The target is an FMN-binding domain-containing protein from Nitrospirota.

Target sequence: MTVRTWPFVILLAALLAPSTAWAERIWDAELKRYLTEQEMSHAEVFLTEDDALKLMFPTSERIRKDSIHLTPEKKNQIEERIGWKFPEEGFEVFIGETGTKIDGYAMIQNTIGKHKPMTYMVGVDPTGACTNVELLVFREARGSEVRTKRFNAQYEGKTVSDPIRINRDIINISGATMSVRSFSAGVKRVLVLIDEYYLKPIGLGSDSVAARKAEKGFFGMLFGN

Starting nanobody, numbered sequentially along the chain: EVQLVESGGGLVQPGGSLRLSCAASGFDFDEYRMSWVRQAPGKGLEWVAVISPAGKYTDYVDSVKGRFTISRDNAKKSLYLQMNSLRAEDTAVYYCARISLYDYDYDVEAIDVRGQGTLVTVSS

The predicted pose of the binder on its target:
């Protein structure tokens, strides 16, 4: 939801209530801070969390919320793997379920830095492949072209083994490079977090799937028939 | 003062090998991804290889995969590039480079410090 506060509306009342302008700030629940004045002037909500979850889990019977808490050691391990340091110490994970079956995972990501941030959701299937990337909130004047299906479909099927980088396996959008980098960084982090916290512990992680496939294929050739 | 000093360049015949070294000082070496980049005569900088701070993850430009190996020794604050099966097109000045801590990317745009370079010439 986009919320705007107009100085002129406050100014019209400000003969009596300049303190109202001081108190009137917009808390952003995803960033867990108040929006800056510039962010408020550009913020657009494209999808609510609930609508994005419906896109991620269209057939799931229920959506469960879970949490990842990063110890310093595990945080360093994730950072070592993804290649950049991040401030978050934990993450919420949405899990789609039908009966006893896991349909997939989804995580909200915020890009934080020198530029106005985005909020987006990344979906992951039970095998660790990206299924969907959806922009929820955009707080800058330019760069929202990453919301188009033409662009964000590039992330579909990506796994932790893919580079997920501009000039490698992701085609950039001129004039939106920071947004494309932010999406790519967040997608990679989500894939790694799901792999490390949900797939590896149950024997479905990237290392065991690849090793088992290669080993079965090789031994099948040698010892089959 | 942050310093990266490359060594190990020289003249080598096609098919030969060289090992480049980089001595780092003035910063916490084991906190940074490190990279090798190169500049061929008359060309721009090209990313060659990157290694994670603990050395567990590496990546290479396609043209050198299987021939080059990046490594590091954090106790010695040193970065290495083992170059095997060298080709004429590998001729370049090779630079040791530090990658910014907060950039996801590790292409040439992400370099915040680089050394003076060491020349590698592959010629018969």

All the structures and binding outcomes here are computed predictions, and none has been measured.

## Mutant 1: Position 105

We begin in the binder's CDR3 with Asp105→Ser. The aspartate rests against the target's Arg181 and forms a salt bridge with it.

Predicted affinity falls, so the starting design remains our reference, the best design so far. Serine hardly reaches Arg181, and the binder's neighbouring Tyr104 rearranges its contacts. The lost charge pair probably helps hold this loop in place.

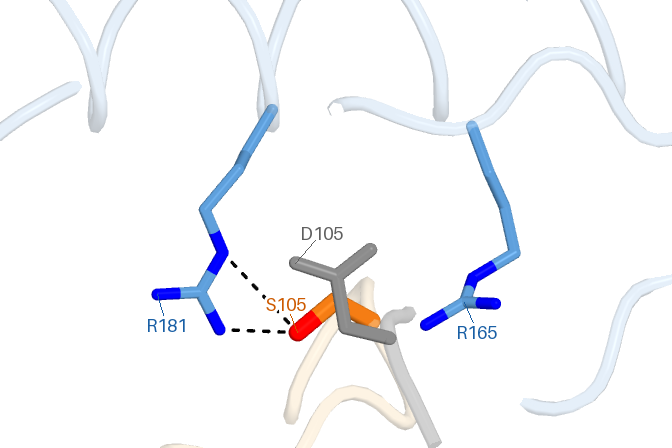
Asp105→Ser, with the old side chain in gray, the new one in orange, and target Arg165 and Arg181 in blue. These views use one predicted model apiece and draw its polar contacts as dashes; only those that persist from model to model count as bonds in the text.

## Mutant 2: Position 31

Next is Glu31→Asp in CDR1, shortening a side chain that only grazes target Lys85.

This mutant comes out behind in the prediction, and we set it aside. Aspartate grazes the same lysine, so the contacts don't explain the loss.

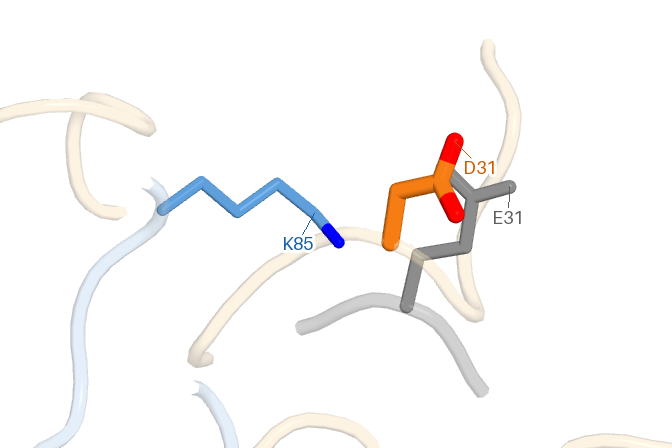
Glu31→Asp beside target Lys85.

## Mutant 3: Positions 31, 53 and 101

Now Glu31→Asp returns alongside Pro53→Phe in CDR2 and Leu101→Tyr in CDR3. On the target, Glu31 brushes Lys85 and Pro53 brushes Glu80, while Leu101 lies against Lys85 with a backbone-to-backbone hydrogen bond.

Predicted affinity rises, and all three swaps enter the reference. Phe53 spreads over target Glu79, Glu80, Gly83, Trp84 and Lys85, and its backbone bonds to Glu80. Tyr101 keeps the packing but loses the hydrogen bond, and Asp31 changes little. The phenylalanine's broad contact is a plausible source of the gain, though this mutant doesn't isolate it.

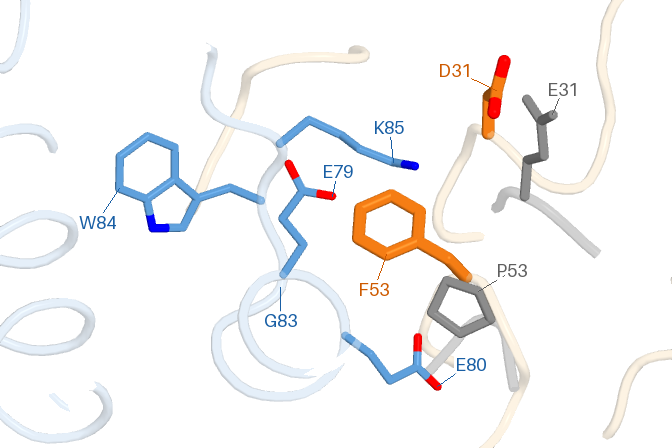
Pro53→Phe and Glu31→Asp with target Glu79, Glu80, Gly83, Trp84 and Lys85.

## Mutant 4: Positions 53 and 57

Within CDR2, take Phe53→Arg with Tyr57→Asn. Phe53 covers the patch we just met, and Tyr57 leans on Glu80 and Arg81 in a target helix.

The mutant lands far behind in the prediction. It can't be placed reliably on the target, so we have no new contacts to read. Trading both rings for polar side chains may remove too much packing surface.

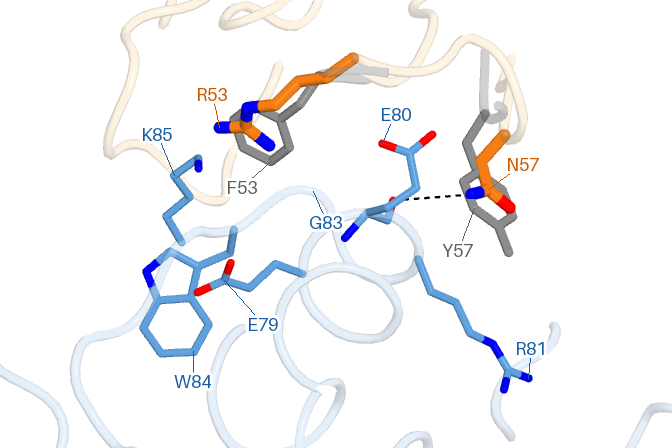
Phe53→Arg and Tyr57→Asn with target Glu79, Glu80, Arg81, Gly83, Trp84 and Lys85.

## Mutant 5: Positions 55, 57 and 106

Here Tyr57→Asn comes with Gly55→Val in CDR2 and Tyr106→Lys in CDR3. Tyr57 sits on the target helix, where the backbone of Gly55 bonds to Glu80. Tyr106 lies against target Arg165 and hydrogen-bonds to it and to Arg168.

Predicted affinity falls steeply, with no dependable binding geometry. Valine may strain the turn, lysine may be repelled by the arginines, and asparagine offers less surface, but we can't separate these effects.

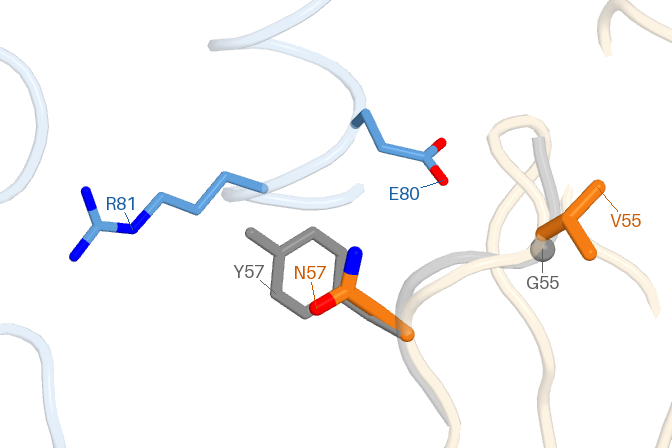
Tyr57→Asn and Gly55→Val, laid onto the reference's pose, with target Glu80 and Arg81.

## Mutant 6: Positions 31 and 104

Consider Asp31→Gln with Tyr104→Phe. Asp31 has only a glancing contact with target Lys85. Tyr104, in CDR3, nestles among target Trp84, Arg165, Ser184, Ala185 and Lys188, and hydrogen-bonds to the backbone of Pro163 and Ile164.

In the prediction, the pair comes out behind the reference. Gln31 gains a hydrogen bond to Lys85, but the binder shifts, and Phe104 settles among target Trp84, Ile112, Arg181, Ser182 and Ala185. CDR2 loses some contact with Glu80. The tyrosine's hydroxyl probably helps fix where the ring sits.

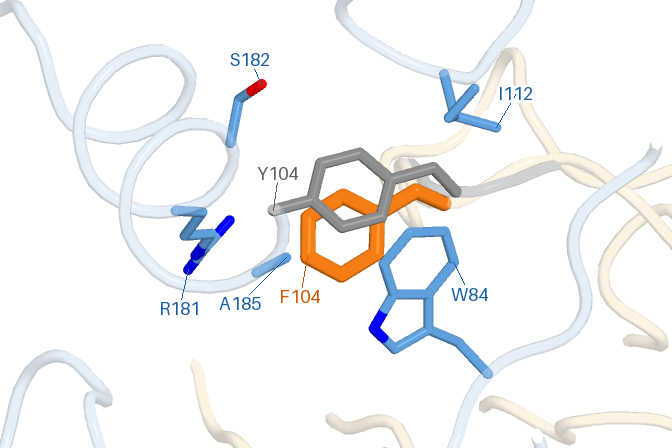
Tyr104→Phe, with the old binder laid onto the new pose, among target Trp84, Ile112, Arg181, Ser182 and Ala185.

## Mutant 7: Positions 99 and 101

Both swaps here are in CDR3: Ile99→Asn and Tyr101→Glu. Ile99 has no lasting contact with the target, while Tyr101 rests on its Lys85.

This mutant comes out ahead in the prediction and becomes the reference. Glu101 lies along Lys85, restores the backbone hydrogen bond and adds a salt bridge. Either interaction could help. Asn99 still has no regular target partner, although it might influence the loop's shape.

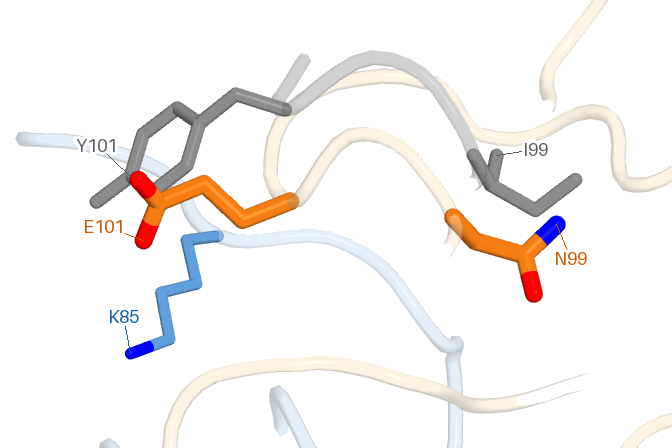
Tyr101→Glu and Ile99→Asn with target Lys85.

## Mutant 8: Positions 52, 53 and 59

Back in CDR2, we have Ser52→Lys, Phe53→Tyr and Asp59→Glu. Ser52 hydrogen-bonds to target Glu80, Phe53 covers the helix end and adjoining loop, and Asp59 forms a salt bridge with target Arg168.

The result is a large fall in predicted affinity, and the binder's placement becomes uncertain. Lysine might seem a good partner for Glu80, but it may not fit where serine does. The other swaps also add bulk and could share the blame.

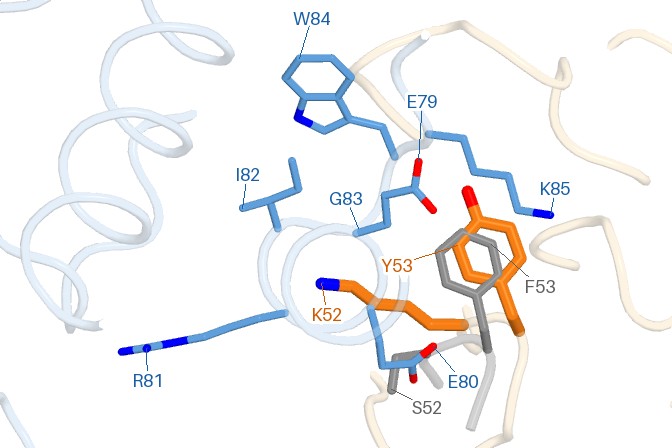
Phe53→Tyr and Ser52→Lys with the target stretch from Glu79 to Lys85.

## Mutant 9: Position 54

What about Ala54→Ile alone? This CDR2 alanine bonds to target Glu80 through its backbone.

Predicted affinity is essentially unchanged, so the reference keeps alanine. Isoleucine preserves the bond and adds some packing against Glu80, which suggests that the backbone matters more here than the side chain.

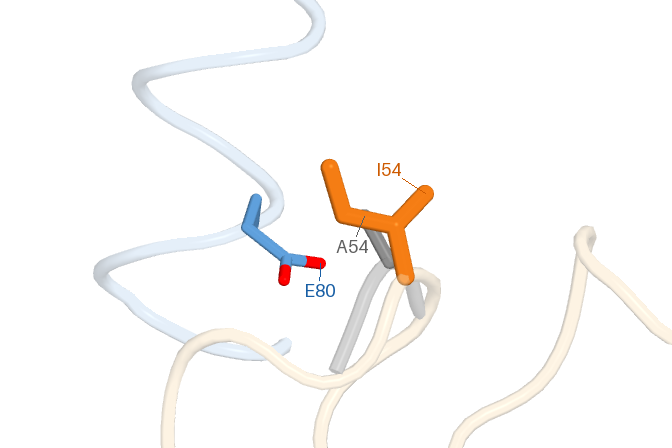
Ala54→Ile beside target Glu80.

## Mutant 10: Positions 31, 54 and 57

This mutant combines Asp31→Gly, Ala54→Asn and Tyr57→Asn. In the current reference, Asp31 forms a salt bridge with target Lys85. Ala54 bonds to target Glu80, and Tyr57 lies across Glu80 and Arg81.

The prediction puts it far behind. Gly31 offers Lys85 a backbone hydrogen bond in place of the salt bridge, and Asn54 keeps its bond to Glu80. Asn57 scarcely reaches the helix, while the binder's Gly55 and Lys56 lose contacts with Glu80. A loosened CDR2 and the missing charge may both contribute.

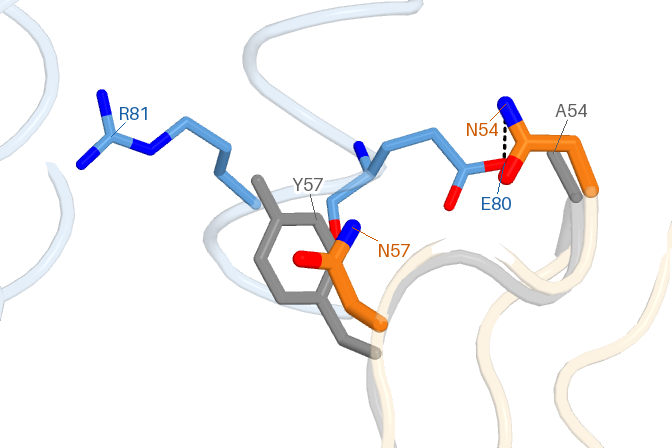
Tyr57→Asn and Ala54→Asn with target Glu80 and Arg81.

## Mutant 11: Position 101

Now take Glu101→Pro. The glutamate engages target Lys85 through packing, a backbone hydrogen bond and a salt bridge.

Predicted affinity rises, and proline joins the reference. The salt bridge is gone, but the packing and backbone bond survive, so a charge here is dispensable. Proline restricts the backbone and may hold CDR3 in a shape suited to that bond.

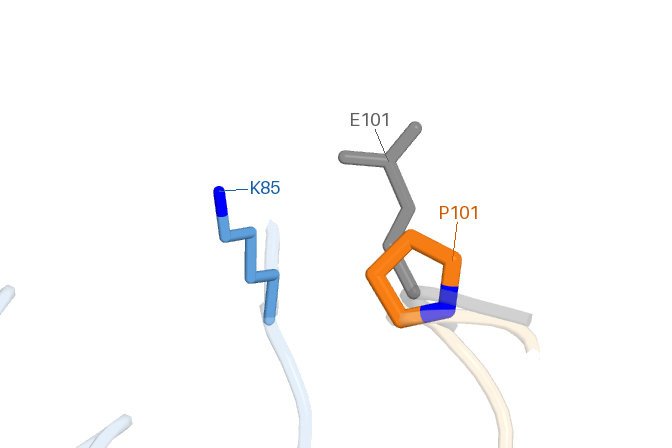
Glu101→Pro beside target Lys85.

## Mutant 12: Position 53

We return to Phe53→Arg, this time by itself. The ring lies over target Glu79, Gly83, Trp84 and Lys85.

Arginine comes out behind in the prediction. It forms a salt bridge with target Glu79 and bonds to the backbone of Asn76, but it gives up the ring's packing and brings positive charge near Lys85. The new polar contacts apparently don't repay those costs.

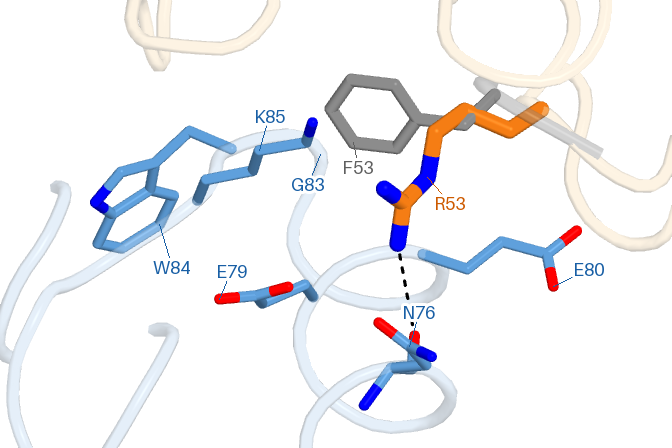
Phe53→Arg with target Asn76, Glu79, Glu80, Gly83, Trp84 and Lys85.

## Mutant 13: Position 106

In CDR3, Tyr106→Arg replaces a ring that rests against target Arg165.

Predicted affinity falls sharply. The new arginine still touches Arg165, placing like charges together, and the binder's Tyr104 loses its bonds to target Pro163 and Ile164. Repulsion probably unsettles this part of the loop.

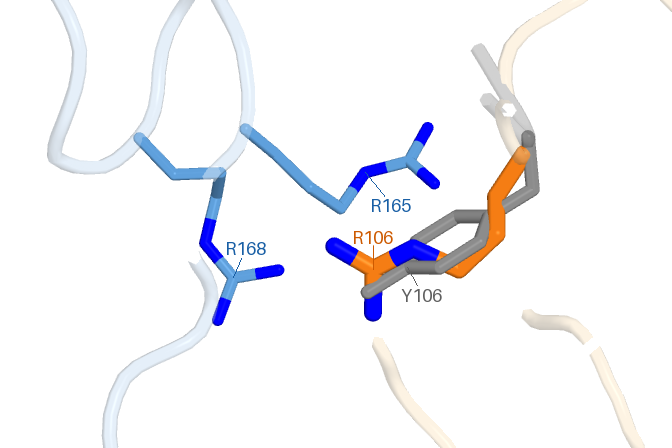
Tyr106→Arg with target Arg165 and Arg168.

## Mutant 14: Positions 57, 101 and 109

Here Tyr57→Arg in CDR2 accompanies Pro101→Gln and Glu109→Arg in CDR3. Tyr57 touches target Glu80 and Arg81, Pro101 holds Lys85, and Glu109 makes no persistent target contact.

This combination trails far behind the reference in the prediction. Arg57 presses against the equally positive Arg81, and the binder's Gly55 loses its bond to Glu80. Gln101 keeps proline's contacts, while Arg109 finds no steady partner. Charge repulsion and a more flexible CDR3 are both plausible causes.

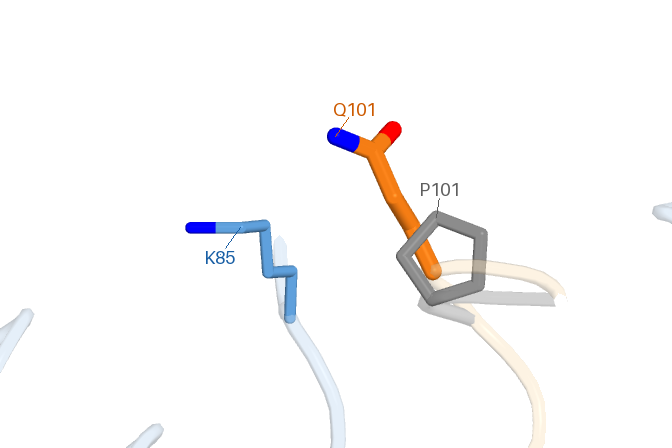
Pro101→Gln beside target Lys85.

## What the target favors

The best design overall is mutant 11, which comes out far ahead of the start in the prediction. It carries Glu31→Asp, Pro53→Phe, Ile99→Asn and Leu101→Pro.

Final sequence: EVQLVESGGGLVQPGGSLRLSCAASGFDFDDYRMSWVRQAPGKGLEWVAVISFAGKYTDYVDSVKGRFTISRDNAKKSLYLQMNSLRAEDTAVYYCARNSPYDYDYDVEAIDVRGQGTLVTVSS

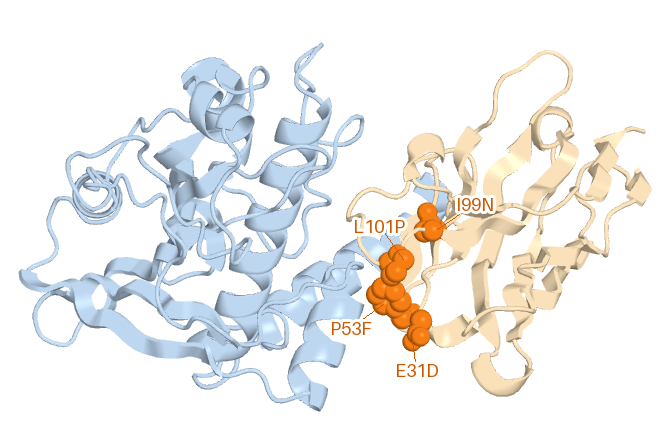
The whole final complex, with the target in pale blue, the binder in pale orange and side chains that differ from the start as orange spheres.

In CDR2, the predictions favor aromatic rings: Phe53 over the target's helix end and adjoining loop, and probably Tyr57 against Glu80 and Arg81. Every mutant lacking Tyr57 falls far behind, though each carries other swaps too. Binder Ser52 and the backbone from 53 to 56 hydrogen-bond to target Glu80, so small residues look safest at 52 and 55, while 54 tolerates isoleucine.

Around target Lys85, the predictions favor proline at binder position 101, with its backbone bond intact. The binder's Tyr102 and Asp31 also touch that lysine, although neither Asp31 nor Asn99 is shown to help on its own.

On the target's arginine-rich side, they favor a binder with tyrosines and acids: Tyr104 with its hydroxyl, Asp105 paired with Arg165 and Arg181, Tyr106 against Arg165, and probably Asp59 paired with Arg168. They argue against stripping away the rings at 53, 57 and 106, or putting positive charges there, where the target already presents its own.